# Fitting a nanobody to a lasso peptide biosynthesis B2 protein

Our target is the lasso peptide biosynthesis B2 protein from Acidicapsa: MRDLLLFLEAYARLIGHDLFLSKNGLAALHGAIKRYPLRSRRRQSISIEHMSYLVDLACAFYPKRAMCLQRSAVLVKMLRRHGVPALLVIGAQKLPFRAHAWVEVEGKIINDRLALRETFLVMEVC

Our starting binder is a nanobody: QVQLQESGGGLVQPGGSLRLSCAASGTSISGHYMGWYRQAPGKERELVASISSYGGPLYAESVEGRFTISRDNVKNTLYLQMNSLKPEDTAMYYCRDYDERSWGQGTQVTVSS

Structure prediction before any mutation:
């Protein structure tokens, strides 16, 4: 079943994300995501919403809390593997100072609130 | 009225280079989400490269390392530098401005020995 395979991929990528961070640190993570290839859109189109749902489902079964960076990084990689030109966007809030990460496709926020750009100053795009 | 005009296509041998230009009028492309697409005969139009409103480029796997997207806000022009061209890169190349929801007319790139 395709959903099961996608769920398992998402879960594996959550594990891979934690392992990558523990070995290489945050700056290396951002570089790796920047270089992650956008595959050709060849097979079947899967909706962005459905992919985001499967990542959220994998996070729900994950034994630790998957933070916004982890959820968003996994979603970006999965979307790119399926030919969707997703970007990881990292922003900072001025007061109180907070960092947040989300996914954009073709200029649209797809896995978070629409008002994020009004609240967060964009610091990096991967 | 927004108008995007591509130029710089042509016939080139494998391993060669071309630089495509997309001159915009009727809008400033500064800060716009822009992209280059291509369509080969019998295939669907595919994204080649995009550049976000924040400046972060994204490349299709097939062109990563060979193509570079950039923009010149003074000339109001989007560029695609294409190096190490392959016969597979043969296609009609289109410029897109996502913010204006506009397409150019396209420029033909043909890579043949």
């Amino acid at each position: 079943m395709r959903d099961l395979l996608l769920f398992l991929e998402a879960y594996a990528r959550l594990i891979g994300h934690d392992l990558f961070l523990s070995k290489n640190g945050l700056a290396a993570l951002h570089g790796a995501i920047k270089r992650y290839p956008l595959r050709s859109r060849r097979r079947q189109s899967i909706s962005i919403e459905h992919m985001s749902y499967l990542v959220d489902l994998a996070c729900a079964f994950y034994p630790k809390r998957a933070m916004c960076l982890q959820r968003s990084a996994v979603l970006v990689k999965m979307l790119r593997r399926h030919g969707v030109p997703a970007l990881l966007v990292i922003g900072a809030q001025k007061l109180p100072f907070r960092a947040h990460a989300w996914v954009e496709v073709e200029g649209k926020i797809i896995n978070d609130r629409l008002a994020l750009r009004e609240t967060f100053l964009v610091m990096e795009v991967c | 009225q927004v108008q995007l005009q591509e130029s710089g296509g042509g016939l080139v041998q494998p391993g060669g280079s071309l630089r495509l230009s997309c001159a915009a009028s009727g809008t400033s492309i500064s800060g716009h989400y822009m992209g280059w697409y291509r369509q080969a005969p019998g295939k669907e139009r595919e994204l080649v490269a995009s550049i976000s409103s924040y400046g972060g480029p994204l490349y299709a796997e097939s062109v990563e390392g060979r193509f570079t997207i950039s923009r010149d806000n003074v000339k109001n022009t989007l560029y695609l530098q294409m190096n190490s061209l392959k016969p597979e890169d043969t296609a009609m190349y289109y410029c897109r401005d996502y913010d204006e929801r506009s397409w150019g007319q396209g420029t033909q790139v043909t890579v043949s020995s």

We number each chain sequentially, without an antibody numbering scheme. Every structure and every effect on binding here is computed, not measured.

Let's walk across the site. The binder's Y54, in CDR2, lies against target V89, E104, V122 and V125, and hydrogen bonds to E104 and the helix residue R117. Binder L58, also in CDR2, sits among target L38, R80, P85 and L87. Y33 in CDR1 rests on the target loop at E106 and G107, and Y98 in CDR3 also meets E106.

The framework takes part too. Binder L47 touches target L38 and P85, while binder E61 lies along the loop from P37 to R39, with a backbone hydrogen bond to L38 and a salt bridge to R39.

A script chooses the edits. Each variant is built on, and compared with, the best design so far, which we call the baseline.

## 1. Position 52

We begin in CDR2 with S to N at position 52, and the variant ranks far lower. S52 only grazes target L87 and V125, and with asparagine the binder has no reliable placement. A larger polar group may fit poorly beside these hydrophobic strand residues. We keep serine.

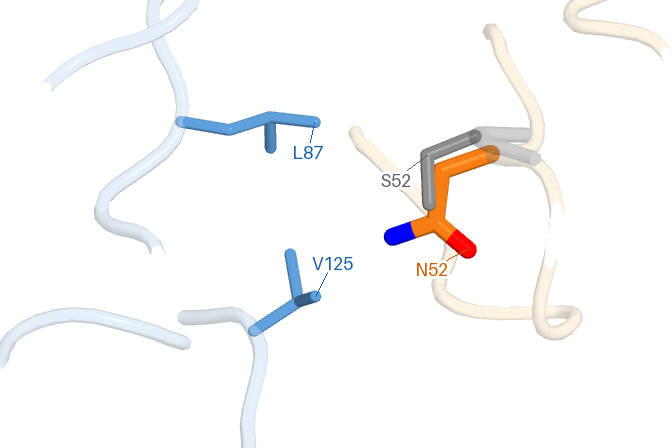
S to N at position 52, overlaid on the baseline pose, with the old side chain gray, the new one orange and target L87 and V125 blue. Dashes in these pictures mark polar contacts in a single prediction; the text follows the consensus of the predictions, so the two can differ.

## 2. Position 33

With Y to F at position 33, predicted affinity decreases sharply. Y33 rests on target E106 and G107, whereas the variant's pose is uncertain. Only the hydroxyl is gone, which suggests that a polar tip matters beside this loop, though the contacts show no hydrogen bond to explain it.

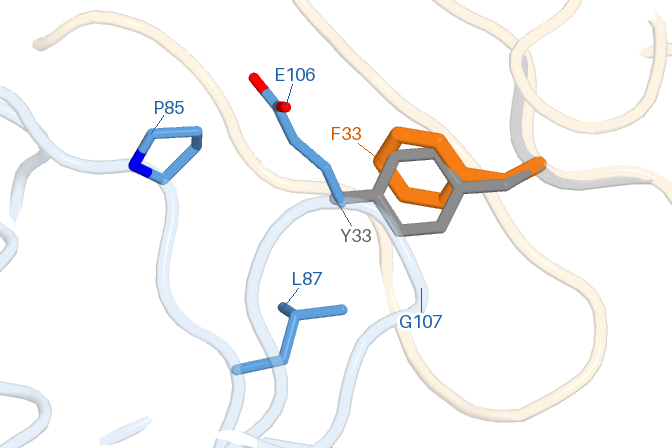
Y to F at position 33, overlaid on the baseline pose near target E106 and G107.

## 3. Position 58

Next is L to K at position 58, which comes out far behind in the prediction. Leucine nestles among target L38, R80, P85 and L87; lysine yields no convincing complex. A positive charge is probably costly in a mostly nonpolar patch bordered by an arginine.

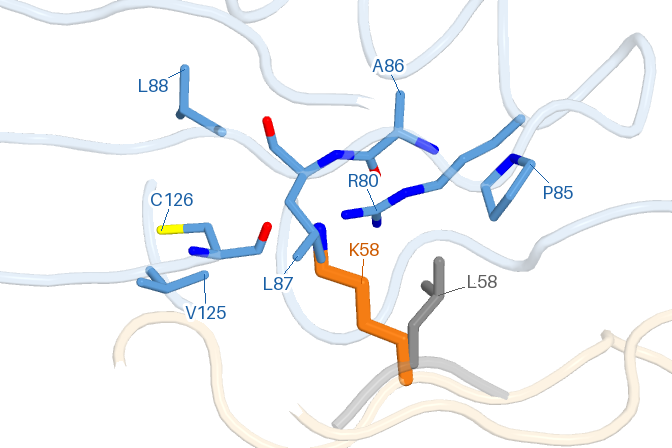
L to K at position 58, overlaid on the baseline pose near target R80, P85 and L87.

## 4. Position 58

The edit L to T at position 58 ranks far lower. Leucine's packing around target L38 and P85 gives way to an uncertain pose, so charge cannot be the whole story here. Threonine is shorter and more polar, and likely covers the patch poorly.

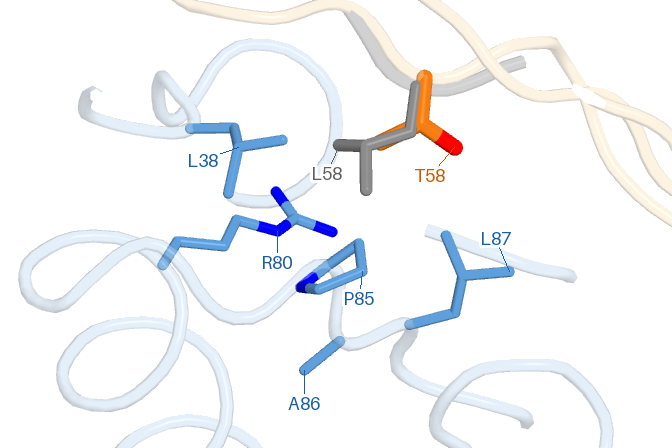
L to T at position 58, overlaid on the baseline pose near target L38, R80, P85 and L87.

## 5. Position 59

After Y to F at position 59, in CDR2, predicted affinity is essentially unchanged. Tyrosine brushes target L38, and phenylalanine makes a backbone-to-backbone hydrogen bond with it. That bond involves neither side chain and brings no evident gain. The starting design remains our baseline.

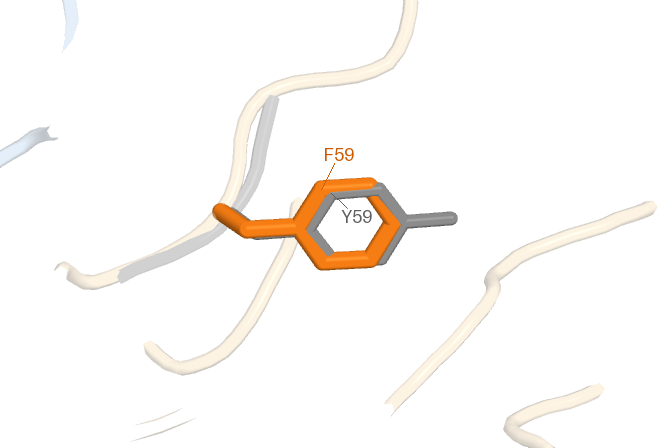
Y to F at position 59, with no target residue near enough to draw.

## 6. Position 54

Y to A at position 54 puts the variant far behind in the prediction. Tyrosine covers target V89, V122 and V125 and hydrogen bonds to E104 and R117. Alanine has neither the reach nor the polar group for this, which may be why the binder cannot be placed with confidence.

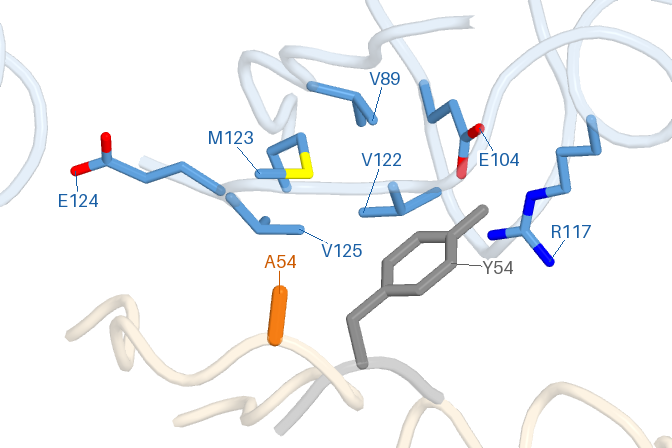
Y to A at position 54, with target V89, E104, R117, V122 and V125.

## 7. Position 100

Over in CDR3, E to T at position 100 ranks level with the baseline. Neither residue keeps a lasting contact with the target, so the lost charge seems to matter little. We leave E100 in place.

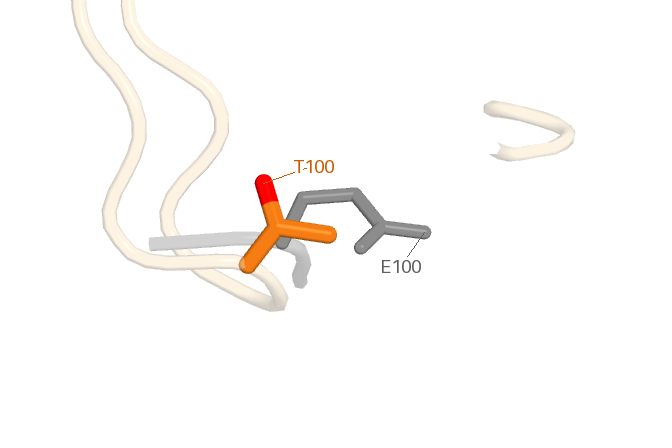
E to T at position 100, with no target residue close enough to show.

## 8. Position 98

Now take Y to H at position 98: predicted affinity increases. Both rings lie against target E106, so the contacts do not explain the gain. Perhaps a smaller, more polar ring sits more comfortably beside the acidic side chain. H98 joins the baseline.

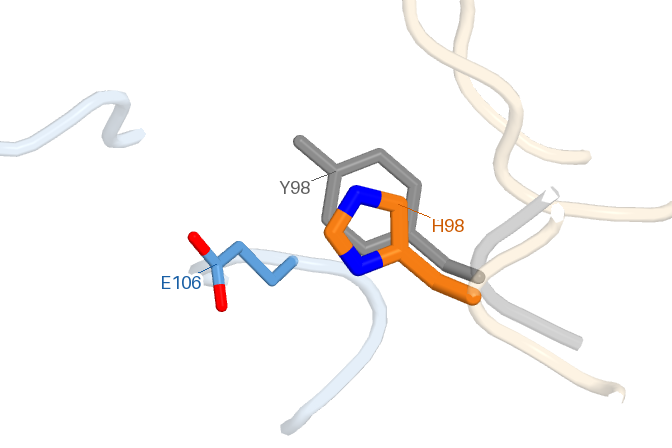
Y to H at position 98, beside target E106.

## 9. Position 33

The variant with Y to T at position 33 ranks far lower. Threonine still reaches target E106 but loses tyrosine's contact with G107. Taken with the phenylalanine result, this suggests that the loop needs the whole tyrosine, both the broad ring and the hydroxyl at its end.

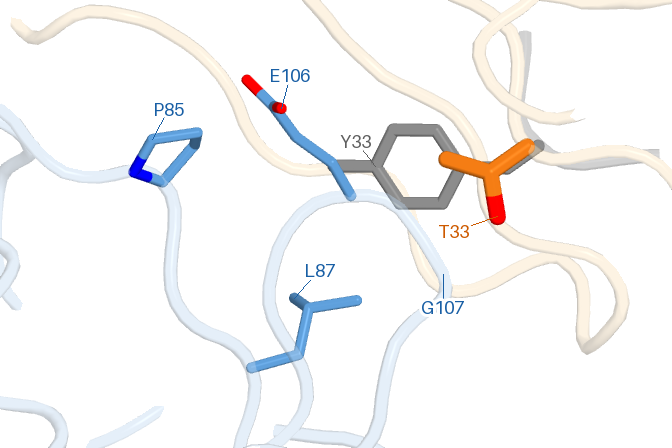
Y to T at position 33, with target P85, L87, E106 and G107.

## 10. Position 98

H to K at position 98 comes out behind in the prediction. Lysine keeps histidine's contact with target E106 and adds a salt bridge to it. That looks attractive, but restraining a flexible side chain and stripping water from the charges may cost more than the pairing returns. Histidine stays.

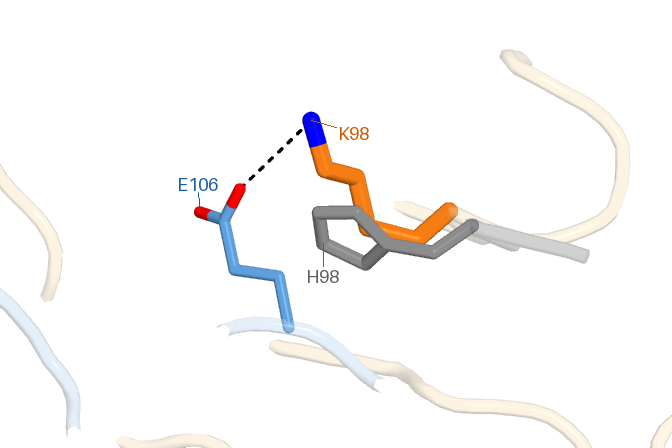
H to K at position 98, beside target E106.

## 11. Position 52

When we make the edit S to F at position 52, predicted affinity decreases steeply. Serine makes only glancing contact with target L87, and phenylalanine leaves no dependable pose. Both a polar and a nonpolar replacement have now fared badly, so limited room is the likelier explanation.

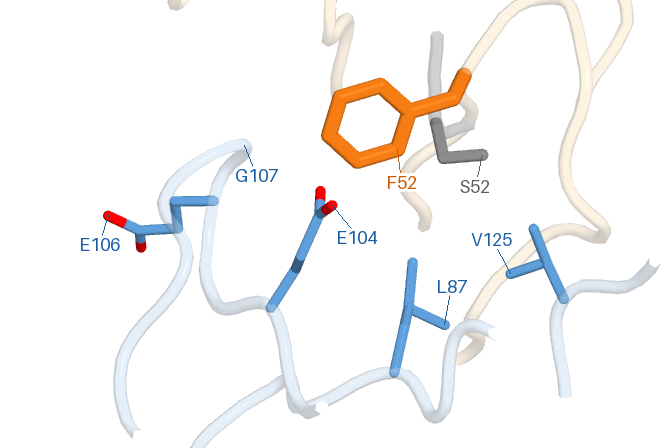
S to F at position 52, overlaid on the baseline pose near target L87, E104 and V125.

## 12. Position 54

With Y to Q at position 54, the design ranks far lower. Tyrosine's contacts with the target valines, E104 and R117 give way to an unreliable placement. Glutamine can form hydrogen bonds, but a neutral amide apparently cannot stand in for the ring and its hydroxyl.

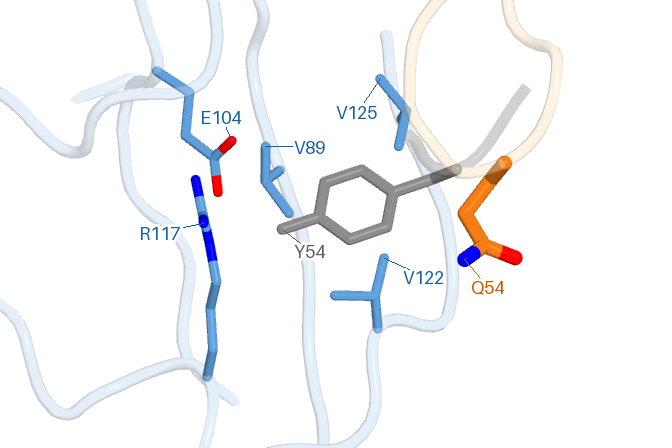
Y to Q at position 54, overlaid on the baseline pose near target E104, R117, V122 and V125.

## 13. Position 56

Staying in CDR2, G to V at position 56 comes out ahead in the prediction. Glycine hardly reaches target L87 and V125, while valine settles against V125, plausibly adding useful hydrophobic contact. Elsewhere, binder S62 gains a backbone hydrogen bond to target S40, and binder L58 loses its packing against L87, so the effect may not be purely local. We carry V56 forward.

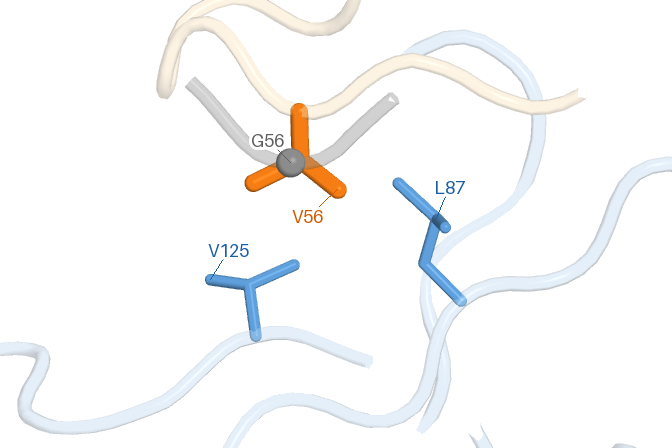
G to V at position 56, with target L87 and V125.

## 14. Position 54

For Y to S at position 54, predicted affinity decreases greatly. Serine just skims target V125, giving up tyrosine's packing and its hydrogen bonds to E104 and R117. Binder S62 also loses its hydrogen bonding to target S40. A hydroxyl on so short a side chain probably cannot reach tyrosine's partners.

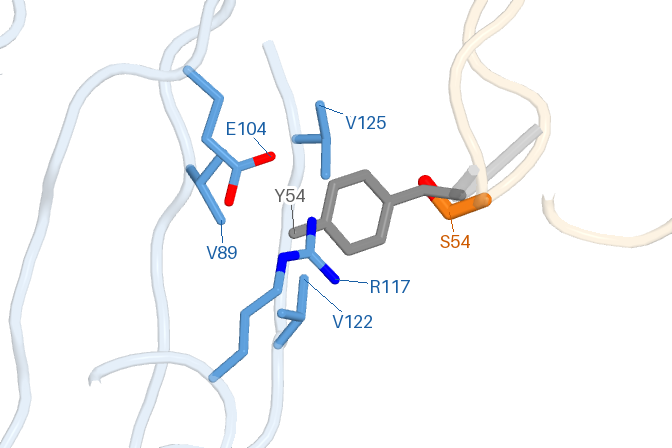
Y to S at position 54, with target V89, E104, R117, V122 and V125.

## 15. Position 58

L to Y at position 58 ranks far lower than the baseline. Leucine currently lies against target L38 and P85, and tyrosine gives no trustworthy arrangement of the two proteins. Its long, rigid side chain may be too much for this space.

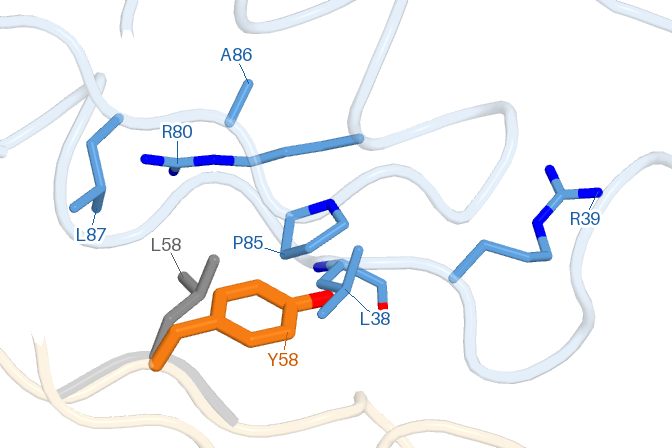
L to Y at position 58, overlaid on the baseline pose near target L38, R80 and P85.

## 16. Position 59

The edit Y to T at position 59 comes out about even in the prediction. Either residue only brushes target L38, so the ring seems dispensable. Binder L58 regains its contact with target L87 without a clear benefit, and the baseline keeps Y59.

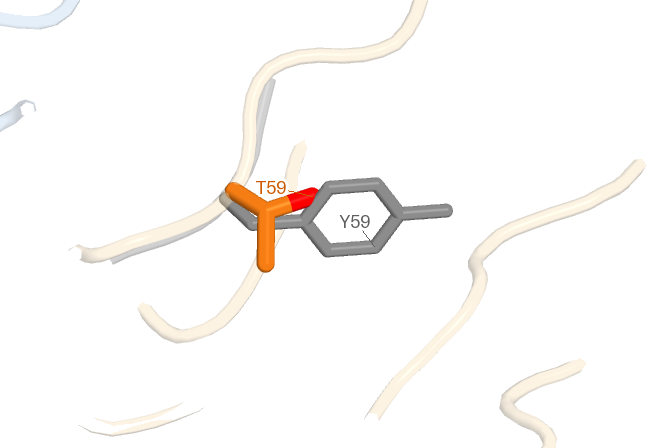
Y to T at position 59, with no target residue within drawing range.

## 17. Position 54

With Y to E at position 54, the variant ranks higher. Glutamate gives up tyrosine's contacts with target V89 and E104, stays against V122 and V125, and replaces the hydrogen bond to R117 with a salt bridge. Elsewhere, binder L58 recovers target R80 and L87, while binder S62 loses its backbone hydrogen bond to S40.

Recall that glutamine, nearly the same shape, ranks far lower, although on a baseline without V56. The likely lesson is that glutamate's charge makes up for the missing ring, while its carbon chain still reaches the valines. E54 enters the baseline.

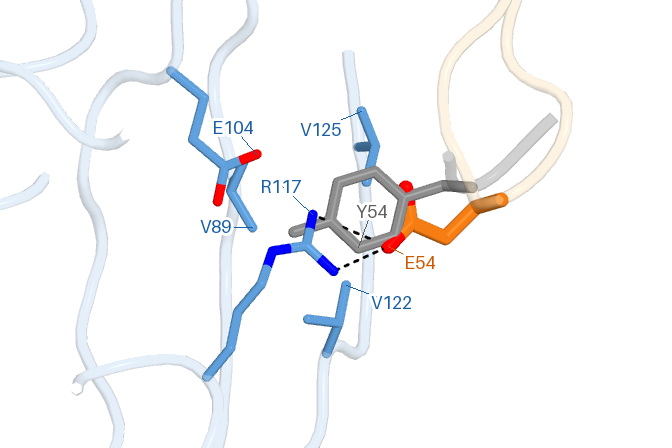
Y to E at position 54, with target V89, E104, R117, V122 and V125.

## 18. Position 98

H to Y at position 98 restores the starting residue, and predicted affinity decreases. Both rings again touch target E106, leaving the difference unexplained by contacts. The preference for histidine does survive the CDR2 edits, so we retain H98.

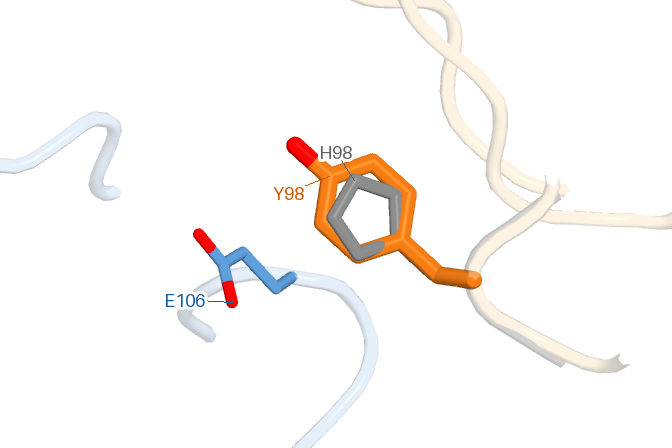
H to Y at position 98, beside target E106.

## 19. Position 58

L to F at position 58 comes out far behind in the prediction. Leucine fits among target L38, R80, P85 and L87, whereas phenylalanine leaves the pose in doubt. Since both are hydrophobic, size and shape probably decide the matter. Leucine stays.

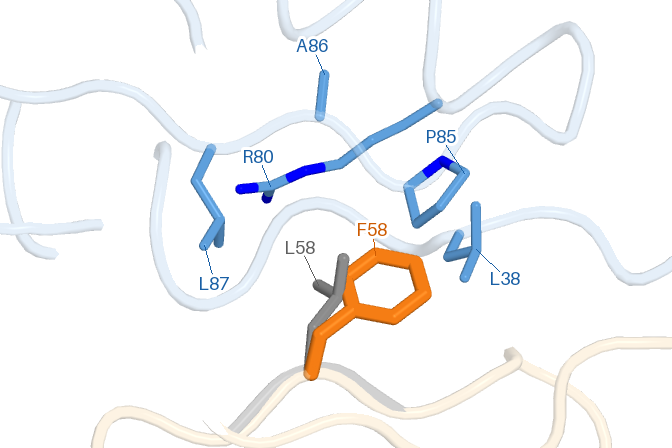
L to F at position 58, overlaid on the baseline pose near target L38, R80, P85 and L87.

## What this target wants

The best design is variant 17, which combines Y to E at position 54, G to V at position 56 and Y to H at position 98. It ranks far higher than the start, and its interface is predicted with confidence.

Here is its sequence: QVQLQESGGGLVQPGGSLRLSCAASGTSISGHYMGWYRQAPGKERELVASISSEGVPLYAESVEGRFTISRDNVKNTLYLQMNSLKPEDTAMYYCRDHDERSWGQGTQVTVSS

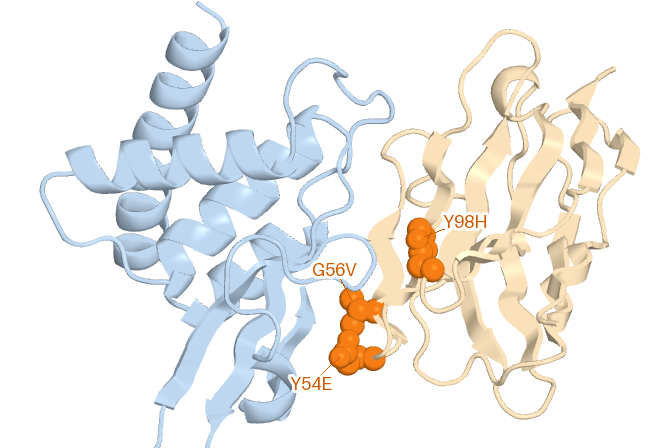
The whole final complex, with the target pale blue, the binder pale orange and the side chains that differ from the start as orange spheres.

The predictions favor an interface built around CDR2. At binder position 54, they want a side chain that engages target R117 while lying against V122 and V125: glutamate ahead of tyrosine, and not alanine, serine or glutamine. At 56 they prefer valine to glycine, against target V125. At 58 they favor leucine for the patch of target L38, R80, P85 and L87, over the charged, smaller and aromatic alternatives tried.

Beside target E106, they favor tyrosine at 33 and histidine at 98. In the framework, L47 still meets target P85, and E61 still holds the loop from P37 to R39, though no edit tests either. Positions 59 and 100 tolerate the edits we have seen.

Finally, the predictions advise against enlarging S52, however slight its contacts look, against trimming Y33, and against choosing lysine at 98 for its salt bridge. On this surface, a charge pair or a hydrophobic side chain appears to raise predicted affinity only when its size and shape also fit.